The target is an SMI1/KNR4 family protein from Actinomycetes.

Target sequence: MLTDLERVLPRLREHRIAGGRGIDWVSIESDLGTRLPSDFIELAEAYPRFSLDDFLSVHIPEPGGERFFTAGVRETLDELSDLRDSGMSHEHVPYPEPGGLFPWGDSAEGDTFYWRTTGGHPDAWTILVSGHNDDWCAYQGTVTEYLAGLLAGTVSPDGLPPDFPREAPTLDFD

Starting minibinder sequence: GRYQFDSNDPQQRAIRRMTRRVVAAADQVGLDPERVRDRLDEYYAGNDDPEAQKAVLRELLGELAARRQ

Computed backbone of the complex, before any changes:
């Protein structure tokens, strides 16, 4: 249930797709070697890819675009590997290394939003934000909780620009 | 060929993110971040191969990280 996010971003609810979007999760999970968190799957089956304030983009797979999605994940993991090899990842490693980071979004300013893949179940994964100014900030919760908290002002936007989110955030699909 | 800006293209997004990281790393070692960004933009205008762009960015990142030590 996406209730908290939809309450703080009512324009999102107007675009809710009933009955699911038909994303091939089996193909994604086989390609990436893991299931994704249940709240993210629910979000992806209700909404296409969207961005907030022309800034934060949530990387939601499109039906028929599963390989494009998994290629994007791999591209970001390669980037994290480059940071790690340069000693600039603050000891974080790319998934599938144990406890590695798995990307779900990024920003117009070069921040990357990850899950920390610690624990045995994807539903226990938490959030790590790799800020483009080398501010790495953790949040103990799910993606949908993090997004709702940012928009409601109950989660600190540490490592993000001081003007995000705006009081009336814009919403763009694509 | 002409470089296309597509906000959903994973390679273009990765190059944008790495560019920001290189610029931030340069700032941390006392280089002018605007000048570094302008030189990278000049490079991209003449070299539109994403793999070559990523290789240059990776090399710059390593050099700047070493200077931080």
């Amino acid at each position: 249930m996406l209730t908290d996010l939809e309450r703080v971003l009512p324009r999102l609810r107007e675009h809710r797709i009933a009955g699911g979007r038909g994303i091939d999760w089996v193909s994604i999970e086989s390609d990436l070697g893991t299931r994704l968190p249940s709240d993210f799957i629910e979000l992806a089956e209700a909404y296409p890819r969207f961005s907030l304030d022309d800034f934060l983009s949530v990387h939601i797979p499109e039906p028929g675009g599963e390989r494009f999605f998994t290629a994007g994940v791999r591209e970001t993991l390669d980037e994290l590997s480059d940071l790690r090899d340069s000693g600039m990842s603050h000891e974080h490693v790319p998934y599938p290394e144990p406890g590695g980071l798995f990307p779900w979004g990024d920003s117009a300013e070069g921040d990357t939003f990850y899950w920390r893949t610690t624990g045995g179940h994807p539903d226990a994964w938490t959030i790590l934000v790799s800020g483009h100014n080398d501010d790495w900030c953790a949040y103990q919760g799910t993606v949908t909780e993090y997004l709702a908290g940012l928009l409601a002002g109950t989660v600190s936007p540490d490592g993000l620009p001081p003007d995000f989110p705006r009081e009336a955030p814009t919403l763009d699909f694509d | 060929g002409r470089y296309q800006f597509d906000s959903n293209d994973p390679q273009q997004r990765a190059i944008r993110r790495m560019t920001r990281r290189v610029v931030a790393a340069a700032d941390q070692v006392g280089l002018d971040p605007e000048r570094v960004r302008d030189r990278l933009d000049e490079y991209y205008a003449g070299n539109d191969d994403p793999e070559a762009q990523k290789a240059v960015l990776r090399e710059l990142l390593g050099e700047l990280a070493a200077r931080r030590q």

All structures and outcomes here come from computed predictions of the interface, not from measurements.

The first candidate changes A to S at position 24, in binder helix 1. Against the starting design, it roughly ties on predicted affinity. Both side chains only graze target H132 and N133, and the hydroxyl finds no partner. The starting design remains the template, the best design so far and the base for each new mutation.

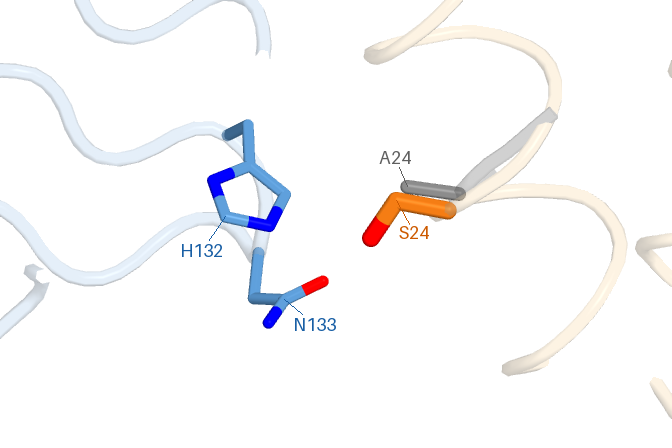
A to S at position 24 near target H132 and N133, with the old side chain gray, the new one orange and target residues blue. Each close-up shows one of several predicted models, with close polar atoms joined by dashes; the text counts only contacts that most of the models share.

Per the model, R to G at position 58, in helix 3, probably lowers affinity sharply. The arginine lies against target D82 and forms a salt bridge with it, while glycine makes no lasting contact. The binder shifts, and its P10 leaves target F68, G72 and E75. Both the lost charge and a more flexible helix may contribute.

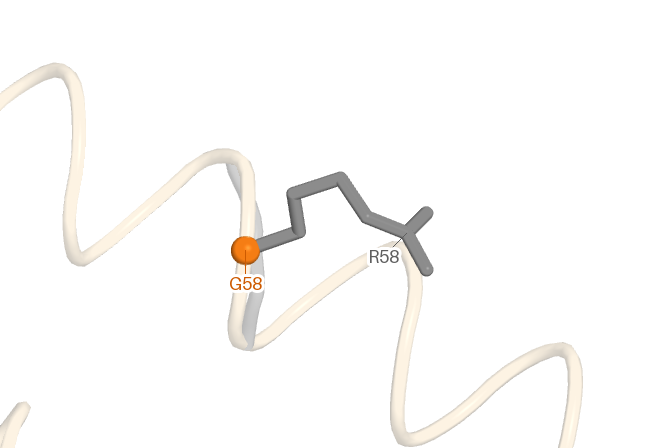
R to G at position 58, with the old binder laid onto the new pose.

With R to H at position 17, in helix 1, predicted recognition of the target is poorer than in the template. The arginine forms salt bridges with target E79 and D106 and a hydrogen bond to T76. Histidine still reaches both acids, but through hydrogen bonds, and loses T76. That is probably a weaker hold on this acidic patch.

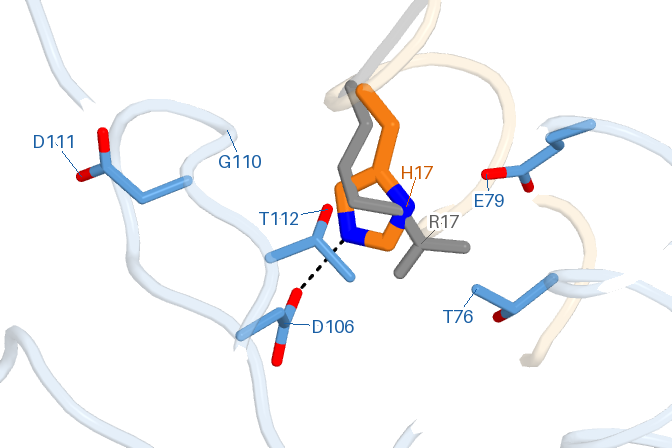
R to H at position 17, with target T76, E79, D106 and G110.

Scoring of P to Y at position 10, in helix 1, places it far below the template. Proline rests against target F68, G72 and E75. Tyrosine adds hydrogen bonds to the backbone of target A71 and G72, but gives up F68, and the binder moves. The larger ring may not fit the original seat.

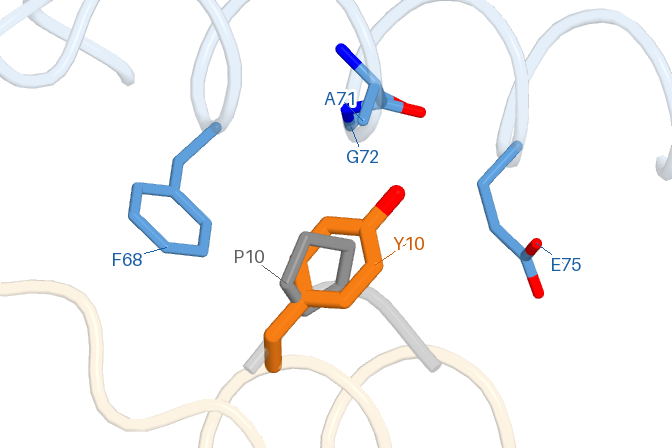
P to Y at position 10, with target F68, A71, G72 and E75.

Against the template, A to P at position 65 loses heavily on predicted affinity. This helix 3 alanine sits against target S86 and M88. With proline the binder cannot be placed reliably, possibly because proline lacks a backbone amide hydrogen and disrupts the helix.

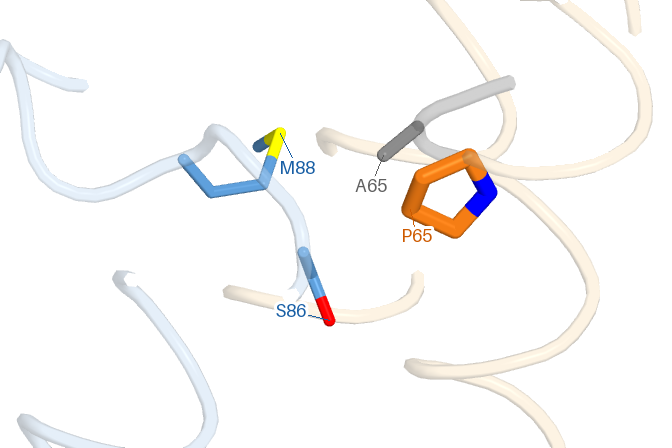
A to P at position 65, with target S86 and M88.

Per the model, Q to K at position 28, in helix 1, probably boosts affinity. Glutamine only brushes target N133 and D134, whereas the longer lysine donates a hydrogen bond to the N133 backbone, which may secure this end of the helix. Binder M18 also gains contact with target L83. This candidate becomes the template.

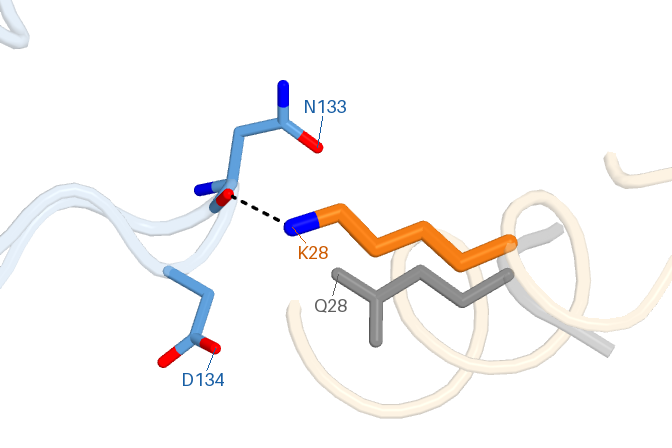
Q to K at position 28, with target N133 and D134.

With K to R at position 54, in helix 3, predicted recognition is about equal to the template's. Lysine pairs with target E75, while arginine forms salt bridges with target D78 and D82 instead. One set of charge pairs appears to substitute for another, and the template keeps its lysine.

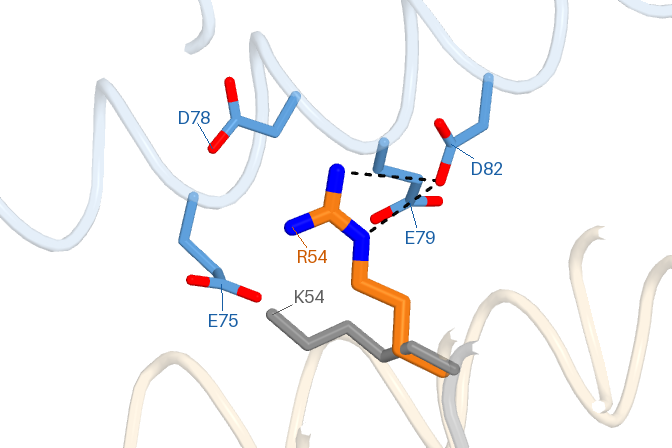
K to R at position 54, with target E75, D78, E79 and D82.

Scoring puts Q to N at position 11, in helix 1, far below the template. Glutamine hardly meets target E75, yet the shorter asparagine leaves the model without a dependable binding position. The contacts do not explain so large a drop.

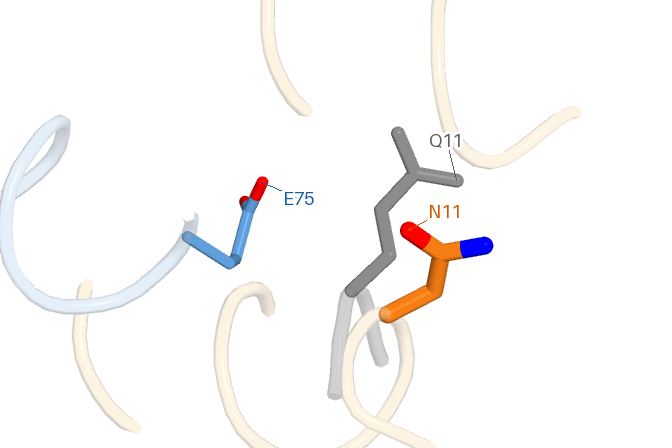
Q to N at position 11, with target E75.

The candidate with R to V at position 13, in helix 1, loses to the template by a wide margin on predicted affinity. Arginine forms a salt bridge with target D106, despite lying near the positive target R49. Valine scarcely reaches D106, and binder M18 and L61 both lose target L83. The bridge seems to outweigh any repulsion.

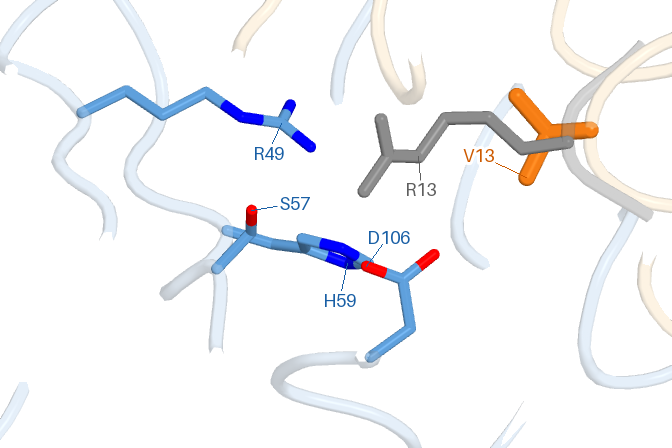
R to V at position 13, with target R49, S57, H59 and D106.

Per the model, A to I at position 14, in helix 1, probably lowers affinity greatly. Alanine fits against target E75, and with isoleucine no trustworthy complex emerges. A bulky, branched side chain may have no room where the two proteins come this close.

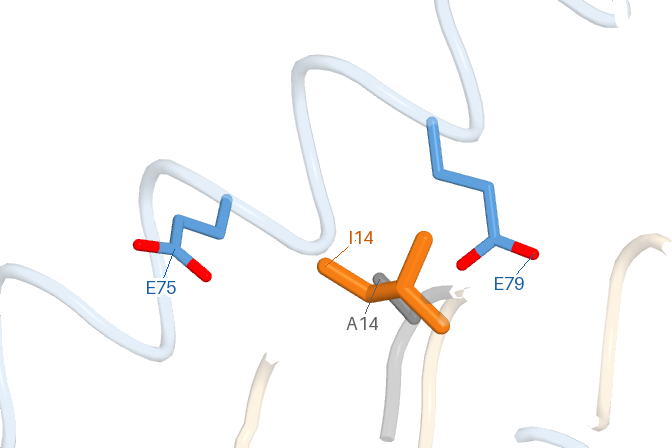
A to I at position 14, with target E75 and E79.

With K to I at position 54, predicted recognition is far poorer than in the template. Isoleucine cannot form the salt bridge to target E75, and the binder's placement becomes uncertain. Since arginine is tolerated here, positive charge facing the acidic target helix looks like the requirement.

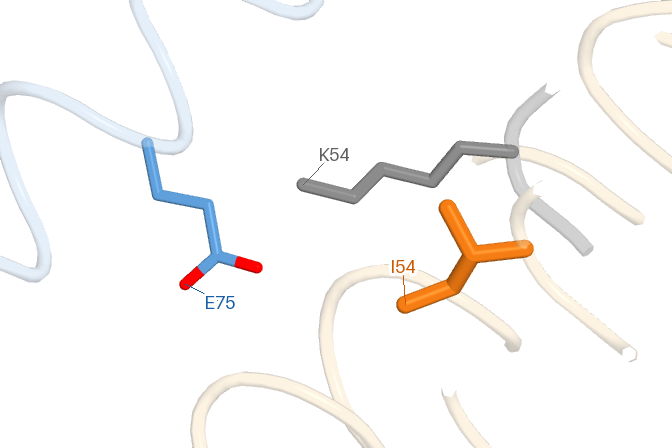
K to I at position 54, with target E75.

Scoring of R to H at position 13 places it below the template. Histidine touches target D106 and replaces the salt bridge with a hydrogen bond. Binder Y3 gains target D54 and F55, while binder F5 loses target S107 and A108. Keeping a polar link to D106 may explain why histidine costs less than valine.

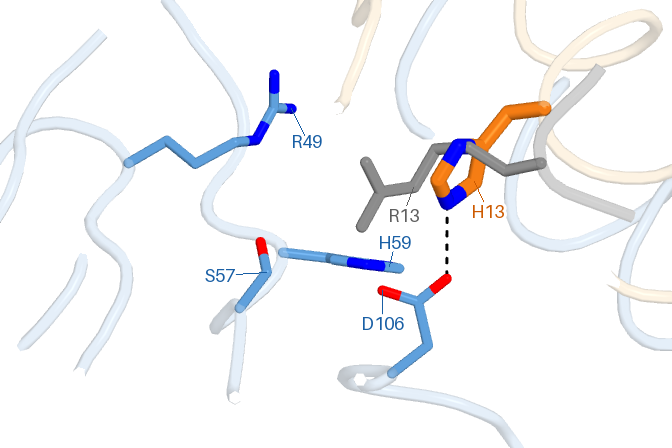
R to H at position 13, with target R49, S57, H59 and D106.

Against the template, K to L at position 28 loses badly on predicted affinity. Leucine cannot make the lysine's hydrogen bond to the target N133 backbone and holds no stable contact. Binder M18 also loses target L83, and binder R21 loses target H132. This site appears to favor a long hydrogen bond donor.

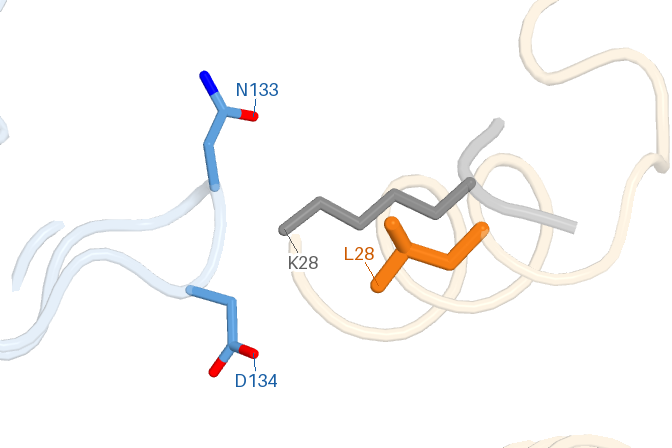
K to L at position 28, with target N133 and D134.

Per the model, R to F at position 20, in helix 1, probably raises affinity. In the template, arginine leans on target E109 alone, whereas phenylalanine covers E109, G110 and H132. The flat ring's broader packing seems to outweigh the contacts lost between binder F5 and target S107 and A108, and between binder M18 and target L83. The mutation joins K28 in the template.

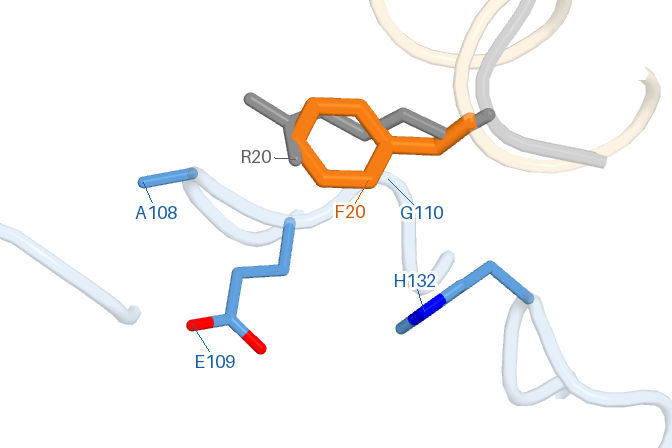
R to F at position 20, with target A108, E109, G110 and H132.

With R to K at position 17, predicted recognition falls far short of the template's. Lysine keeps the salt bridges to target E79 and D106, but loses the packing against D106 and hydrogen bonds to target T112 instead of T76. Binder N8, R16 and M18 also lose contacts. Charge alone is apparently insufficient: neither lysine nor histidine reproduces the network around arginine's broad, flat tip.

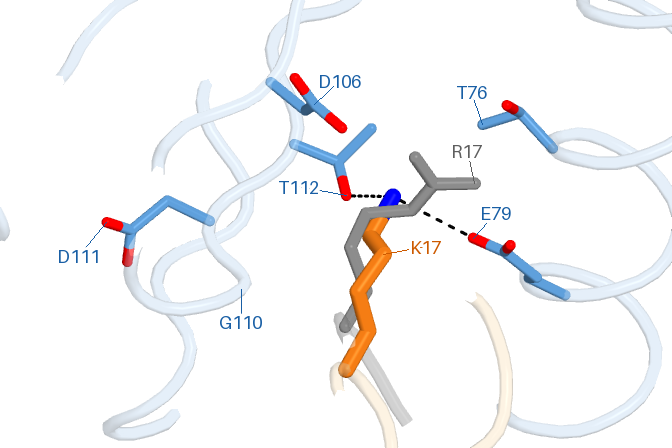
R to K at position 17, with target T76, E79, D106 and T112.

Scoring of A to L at position 25, in helix 1, places it above the template. Alanine barely reaches target M88, while leucine settles against it, a hydrophobic pairing that plausibly explains the gain. Binder L61 gives up M88, and binder M18 regains target L83. The template now carries L25 as well.

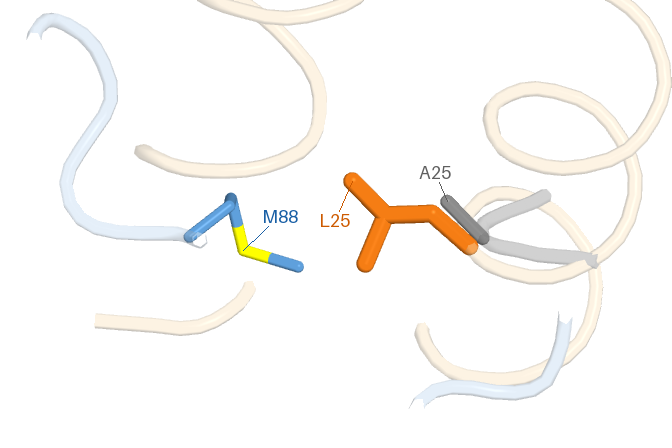
A to L at position 25, with target M88.

Against the template, P to G at position 10 loses on predicted affinity. The proline's packing with target F68, G72 and E75 disappears, and the binder docks differently, leaving glycine faintly touching target H132 and N133. With tyrosine also disfavored, the compact, rigid proline may help set the binder's orientation.

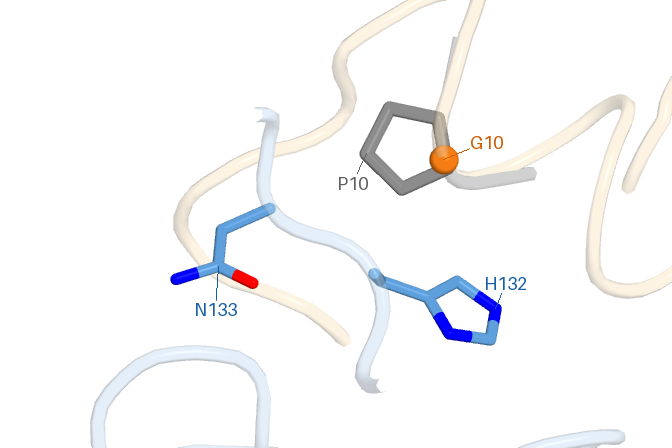
P to G at position 10 near target H132 and N133, with the old binder laid onto the new pose.

The best design overall combines Q to K at position 28, R to F at position 20 and A to L at position 25. It ranks far above the start, with a confidently predicted interface.

Final sequence: GRYQFDSNDPQQRAIRRMTFRVVALADKVGLDPERVRDRLDEYYAGNDDPEAQKAVLRELLGELAARRQ

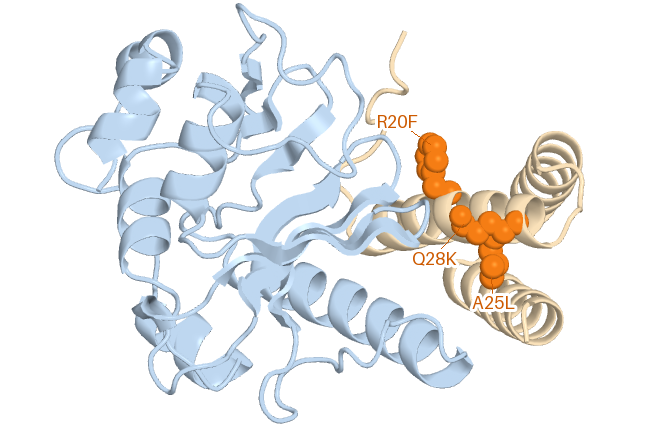
The whole final complex, with the target pale blue, the binder pale orange and side chains that differ from the start as orange spheres.

The predictions favor a binder that meets this acidic target with positive side chains from helices 1 and 3. Binder R13 and R17 converge on target D106, with R17 also holding T76 and E79, and arginine beats every replacement tried at both positions. Binder R58 pairs with target D82, and position 54 accepts lysine or arginine. Binder K28 supplies a long donor for the target N133 backbone. Binder R21 bonds to target S130 and G131, and binder R68 pairs with target D134, though neither is tested by mutation.

Around these polar contacts, the predictions favor packing of matched size: an aromatic ring at binder position 20 over target E109, G110 and H132, leucine at 25 against target M88, proline at 10 and a small alanine at 14. Position 24 takes alanine or serine about equally. The changes to avoid are removing the charge at 13, 17, 28, 54 or 58, treating lysine as equivalent to arginine at 17, adding bulk at 10 or 14, shortening glutamine to asparagine at 11, and putting proline into the helix at 65.